# Designing a minibinder against a Thermoplasmata nucleotidyltransferase

The target is a nucleotidyltransferase from Thermoplasmata archaeon HGW-Thermoplasmata-1.

Target sequence: MDTHALIKIKEFKKELEDANVDPDRVVFFGSRTTDNYRDDSDIDLLVVSKKFRGVNVLKRGVMLYKHWNLDYPVDFICLTPEEFNERKNRFSIVSEALVAGVVV

Starting binder sequence: DLEILKEVVKELAEKKGLEIYRRLREARERIIKEGGKNVTDVLFRIADEINKKWPDENDPEYKEHKRALQRIMFEVKKKQ

Every structure here is computed, and every statement about binding comes from a prediction of the interface rather than a measurement.

## Helices 3 and 4 against the target's helical face

The first design modifies the binder through A47G, and its predicted affinity falls sharply. In the parent sequence, A47 on helix 3 rests against target L58 and K59. With glycine there, the binder has no reliable placement on the target. The methyl group probably fills a snug space, and glycine may also loosen the helix. A47 stays.

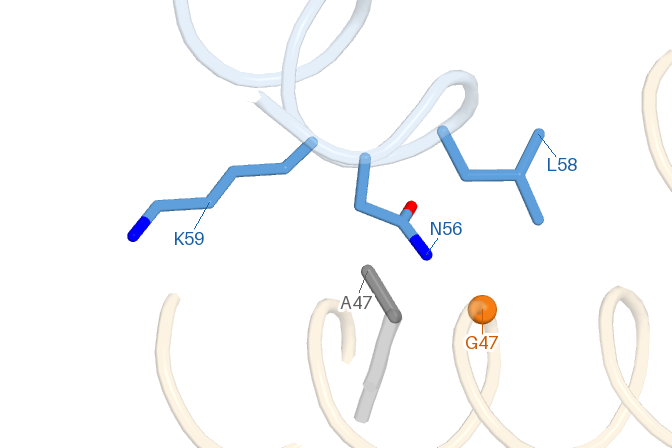
A47G beside target N56, L58 and K59, with the old side chain in gray, the new one in orange and target residues in blue. Dashes in these pictures mark polar contacts in a single prediction; the discussion ignores those that don't recur across predictions.

Once V9I/F44M/K66P is introduced, the modelled interaction strengthens. Binder position 9, on helix 1, makes no steady contact before or after. M44 covers the same target residues as the phenylalanine did, K59, V62 and M63, and its flexible chain may fit them more comfortably. Binder P66, on helix 4, keeps the lysine's contact with target L58.

Elsewhere, binder H65 and L69 come onto target L58 while binder Y62 leaves it, and L43 loses target Y65. Binder Q70 trades its hydrogen bond to target D75 for contact with target F76. No single edit can take the credit, and all three enter the parent sequence.

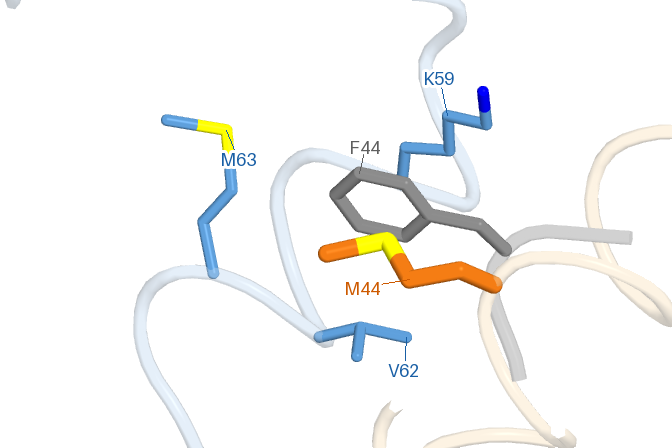
F44M with target K59, V62 and M63.

For E7R/H65Y/P66K/K77V, the binding prediction improves on the parent sequence. Binder position 7 stays off the interface, the new Y65 gives up the histidine's contact with target L58, and the restored K66 still lies against that leucine. Binder V77 keeps contact with target Y65 but cannot make the lysine's hydrogen bond to the backbone of target W68.

Target Y65 gains a hydrogen bond from binder T40 and a contact from L43, while losing its bond to the binder's F74 backbone. Binder Y62 returns to target L58, and Q70 no longer leans on target F76. Removing a proline may steady helix 4, but that edit is not tested alone. All four are carried forward.

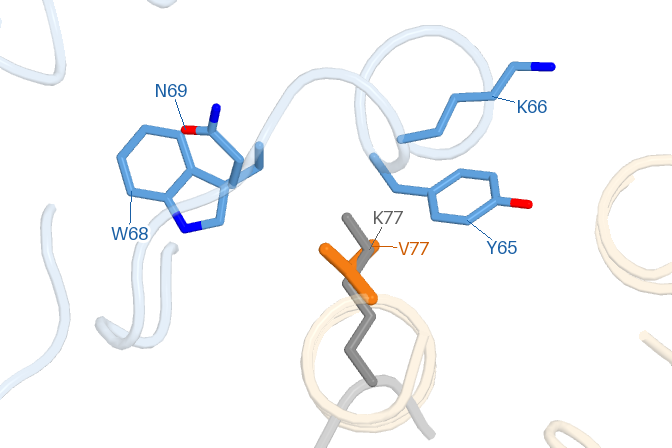
K77V with target Y65, K66, W68 and N69.

## Around target L58

A47N is predicted to make a far looser binder than the parent sequence. The alanine fits against target L58 and K59, whereas the asparagine design finds no convincing position on the target. An amide is probably too bulky and polar for this spot. Taken with the glycine result, this suggests a need for a small nonpolar side chain, so alanine remains.

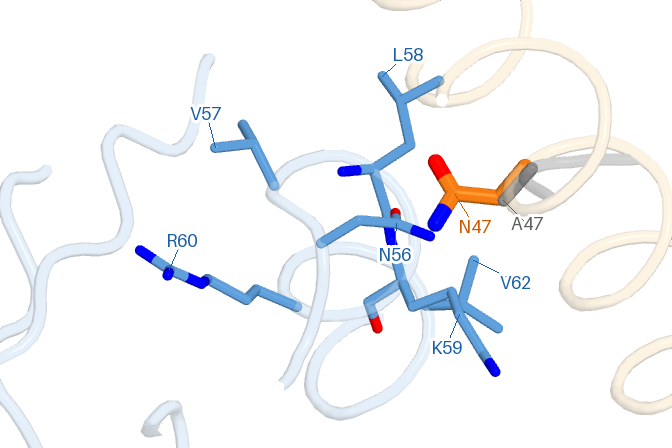
A47N overlaid on the parent's pose, with the surrounding target residues including L58, K59 and V62.

After I50A, the modelled interface is less stable. Binder I50, about a turn along helix 3 from A47, presses against target L58, and alanine only grazes it. The likely cost is lost hydrophobic contact: position 50 seems to need a longer reach than position 47 to meet the same leucine. I50 is kept.

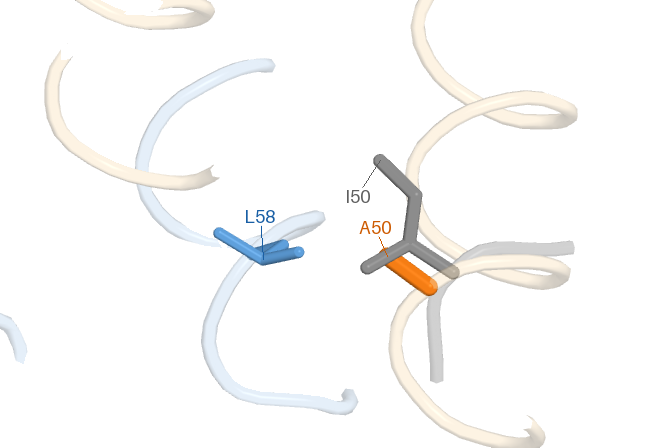
I50A with target L58.

## The target's loop and strand

With M44A/K66Y/Q70H/F74V, interaction with the target is predicted to be strongly disfavoured. In the parent sequence, M44 covers target K59, V62 and M63, and binder K66 meets L58. Q70 hydrogen-bonds to D75 and the F76 backbone on the target's strand, while F74 lies across its loop residues D71, Y72 and P73.

The new design has no dependable pose. Alanine and valine remove hydrophobic surface, and histidine may not reproduce the glutamine's bonding geometry, but these effects cannot be separated. None of the edits is retained.

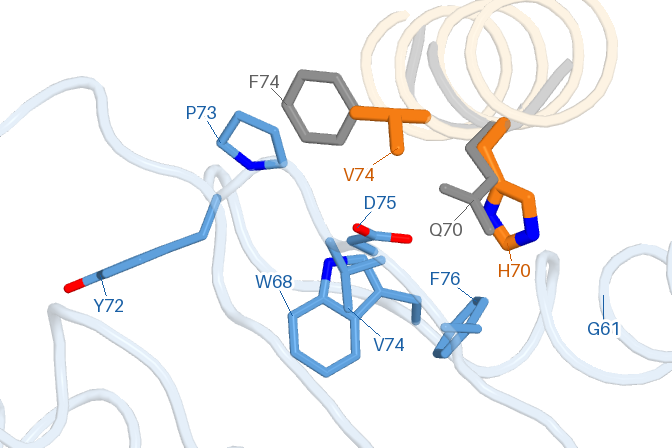
F74V and Q70H overlaid on the parent's pose, near target Y72, P73, D75 and F76.

When the binder carries I50V/K66E/L69A/F74Y, its predicted affinity drops steeply. Binder I50, K66 and L69 all touch target L58 in the parent sequence, and F74 covers the D71 to P73 loop. The variant's placement is too uncertain to assign new contacts. Shortening two hydrophobic side chains around the same leucine could explain the loss, though the charge reversal at 66 or the added hydroxyl at 74 may contribute. The parent sequence stands.

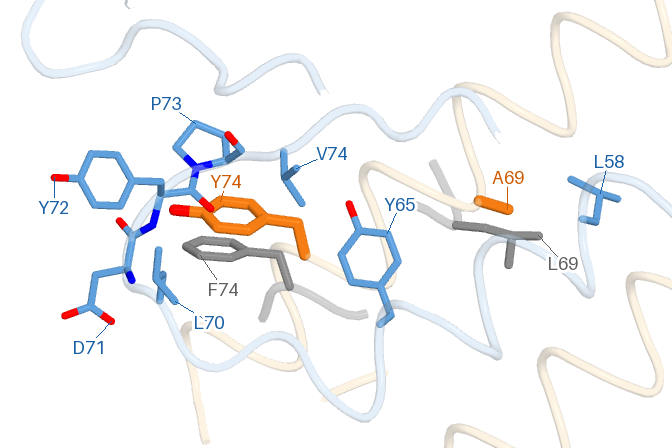
F74Y and L69A with target residues including L58, Y65, D71, Y72 and P73.

## The patch at target K59, V62 and M63

Once M44I/N51L/R71S is in place, the computed interaction weakens greatly. Beforehand, M44 spans this patch, binder N51 sits against target N56, and binder R71 only brushes target P73. Afterwards, no binding mode is well supported. Isoleucine branches close to the backbone and may fit where methionine does only awkwardly, and leucine puts a nonpolar group beside a polar asparagine. Neither explanation is tested alone, and the set is dropped.

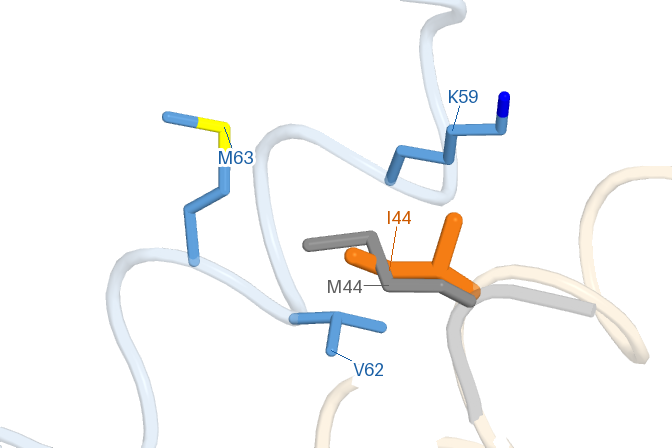
M44I with target K59, V62 and M63.

For M44S, predicted binding is weaker than in the parent sequence. Serine makes only glancing contact with target K59 and V62 and no longer reaches M63. Binder L69 also loses target L58, suggesting that the effect spreads to helix 4. This single edit supports a need for nonpolar bulk at 44, which phenylalanine and methionine both supply. M44 stays.

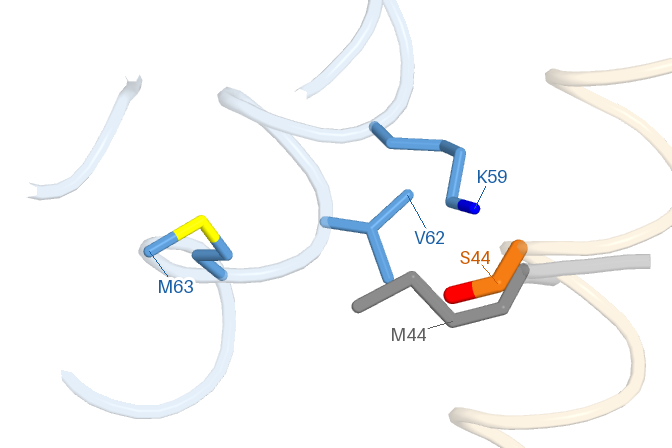
M44S with target K59, V62 and M63.

T40V/M44L/Y62S/K66R is expected to loosen binding considerably. In the parent sequence, binder T40 hydrogen-bonds to target Y65, M44 covers the patch, and binder Y62 and K66 flank target L58. The edited binder cannot be placed with confidence. Valine lacks the threonine's hydroxyl, and serine offers the leucine little surface. Even the conservative edits at 44 and 66 may play a part, and all four are set aside.

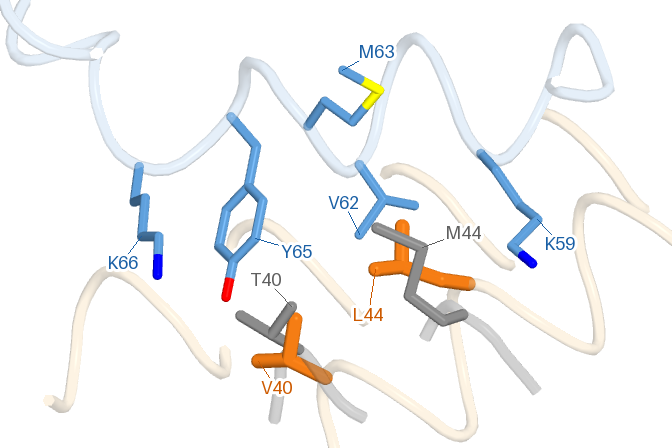
M44L and T40V overlaid on the parent's pose, with target K59, V62, M63, Y65 and K66.

## Along helix 4

After M44G/Y62R/V77I, the predicted interface is much less stable. The parent's contacts from these binder positions are with the K59, V62 and M63 patch, L58 and Y65 on the target, respectively, and no trustworthy pose remains to compare them with. Glycine removes the whole side chain at 44, which fits the loss seen with serine, and arginine brings a charge near a leucine. The modest enlargement at 77 cannot be judged in this company. Nothing is carried forward.

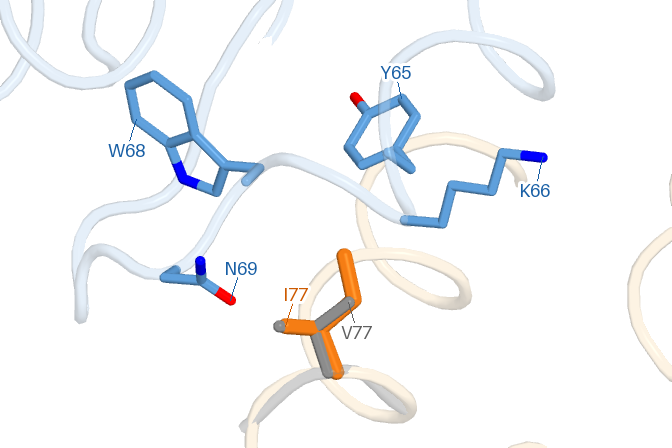
V77I with target Y65, K66, W68 and N69.

With Y62V alone, the modelled interaction is more favourable. Both tyrosine and valine at this binder position touch target L58, so the contacts do not explain the gain. A compact nonpolar group may simply nestle against the leucine better than a large ring. The serine and arginine tried earlier lack that character, although both came with other edits. Y62V joins the parent sequence.

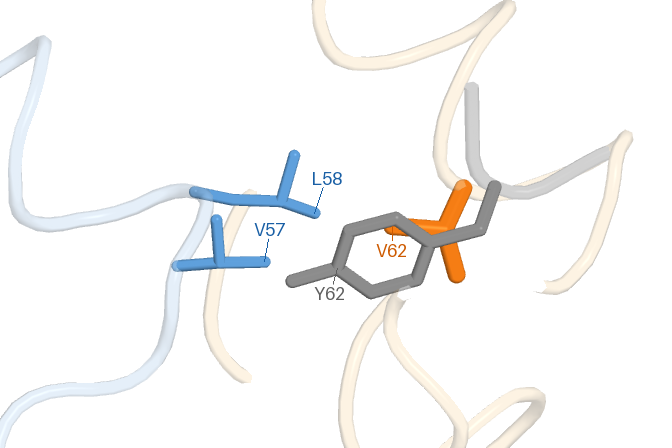
Y62V with target V57 and L58.

The edit Q70A sends the binder's predicted affinity down sharply. The glutamine hydrogen-bonds to target D75 and the backbone of F76, whereas alanine can do neither and merely skims target L58 and Y65. An amide is well suited to polar groups along an exposed strand, and this one probably helps hold helix 4 in register. Q70 is retained.

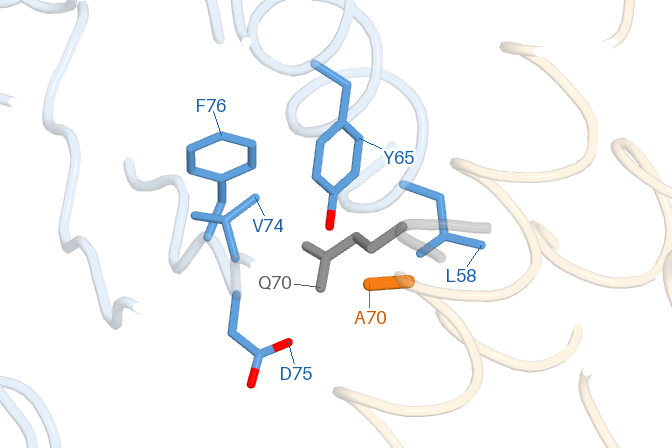
Q70A with target L58, Y65, V74, D75 and F76.

## The rim of the interface and beyond

Once T40A/D48G/I50S/V77A is introduced, the predicted interaction becomes far weaker. In the parent sequence, binder T40 hydrogen-bonds to target Y65 and K66, while D48 hydrogen-bonds to target N56 and forms a salt bridge with K59. Binder I50 and V77 lie against target L58 and Y65, respectively. The smaller replacements leave the pose unresolved, plausibly because polar links and hydrophobic cover go together. Only position 50 has been shortened on its own, also at a cost. The edits are discarded.

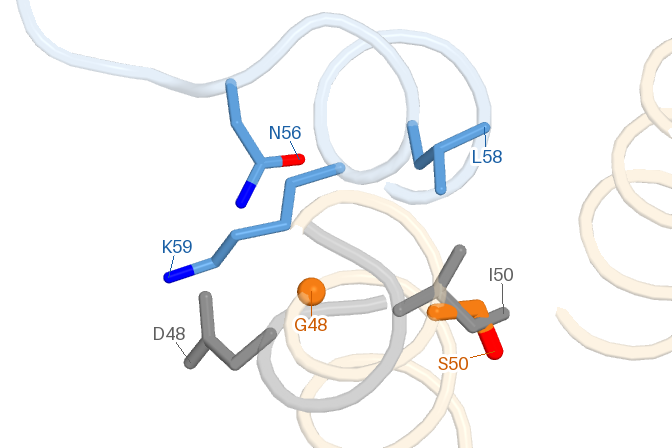
D48G and I50S overlaid on the parent's pose, with target N56, L58 and K59.

For E29D, predicted binding is about the same as in the parent sequence. Position 29 is on binder helix 2, and neither residue makes steady contact with the target. Keeping the charge while removing one methylene at such a site would be expected to matter little. The parent sequence keeps E29.

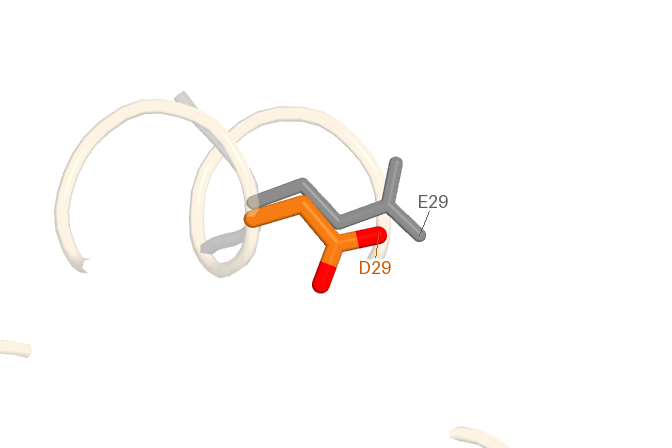
E29D, with no target residue close enough to be drawn.

L18S/T40V/M44E likely makes a much looser binder, according to the prediction. L18 is in a binder loop with no steady target contact, T40 bonds to target Y65 and K66, and M44 covers the K59, V62 and M63 patch. The variant has no credible docked arrangement. Valine cannot make the threonine's side-chain bonds, and glutamate puts a charge on a largely nonpolar surface, despite the nearby lysine. L18S could also affect the fold. The set is not adopted.

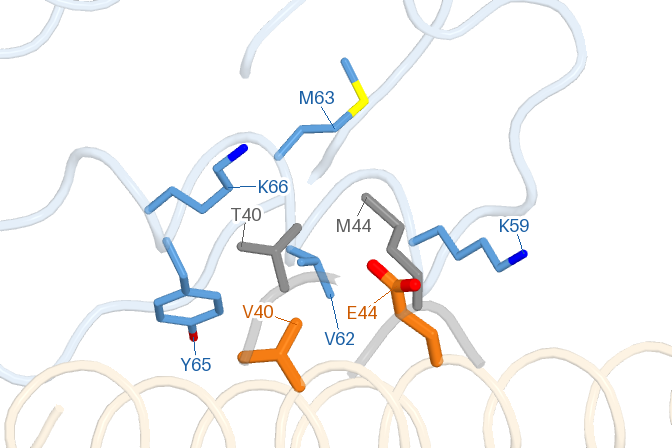
M44E and T40V with target K59, V62, M63, Y65 and K66.

## What the target wants

The best design overall is the one completed by Y62V. It differs from the start by E7R/V9I/F44M/Y62V/H65Y/K77V, has a confidently modelled interface, and is predicted to bind far better.

Final binder sequence: DLEILKRVIKELAEKKGLEIYRRLREARERIIKEGGKNVTDVLMRIADEINKKWPDENDPEVKEYKRALQRIMFEVVKKQ

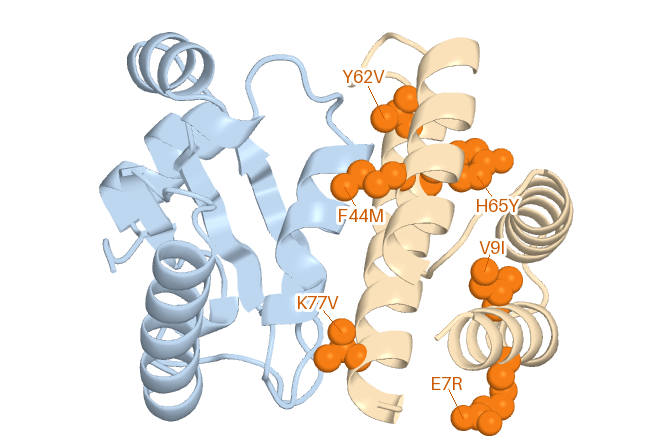
The final complex, with the target in pale blue, the binder in pale orange and side chains that differ from the start as orange spheres.

The predictions favor a close, largely nonpolar collar around target L58, made from binder A47, I50, V62, K66 and L69. Single edits support alanine at 47, a longer hydrophobic side chain at 50, and valine over tyrosine at 62. Position 44 needs enough nonpolar bulk to span target K59, V62 and M63, as methionine does. Binder L43, M73 and V77 extend the cover to target Y65, and F74 lies over the target's D71 to P73 loop, though none of these four is tested alone.

Among the polar contacts, the evidence is strongest for binder Q70, whose amide bonds to target D75 and the F76 backbone. The final model also links binder T40 to target Y65 and K66, binder D48 to target N56 and K59, binder K66 to the target's F76 backbone, and binder E57 to target R87 by a salt bridge. Their individual worth is unknown.

The predictions argue against glycine or asparagine at 47, small side chains at 44 or 50, and removing the amide at 70. They favor keeping these positions intact and refining the fit around target L58 one residue at a time.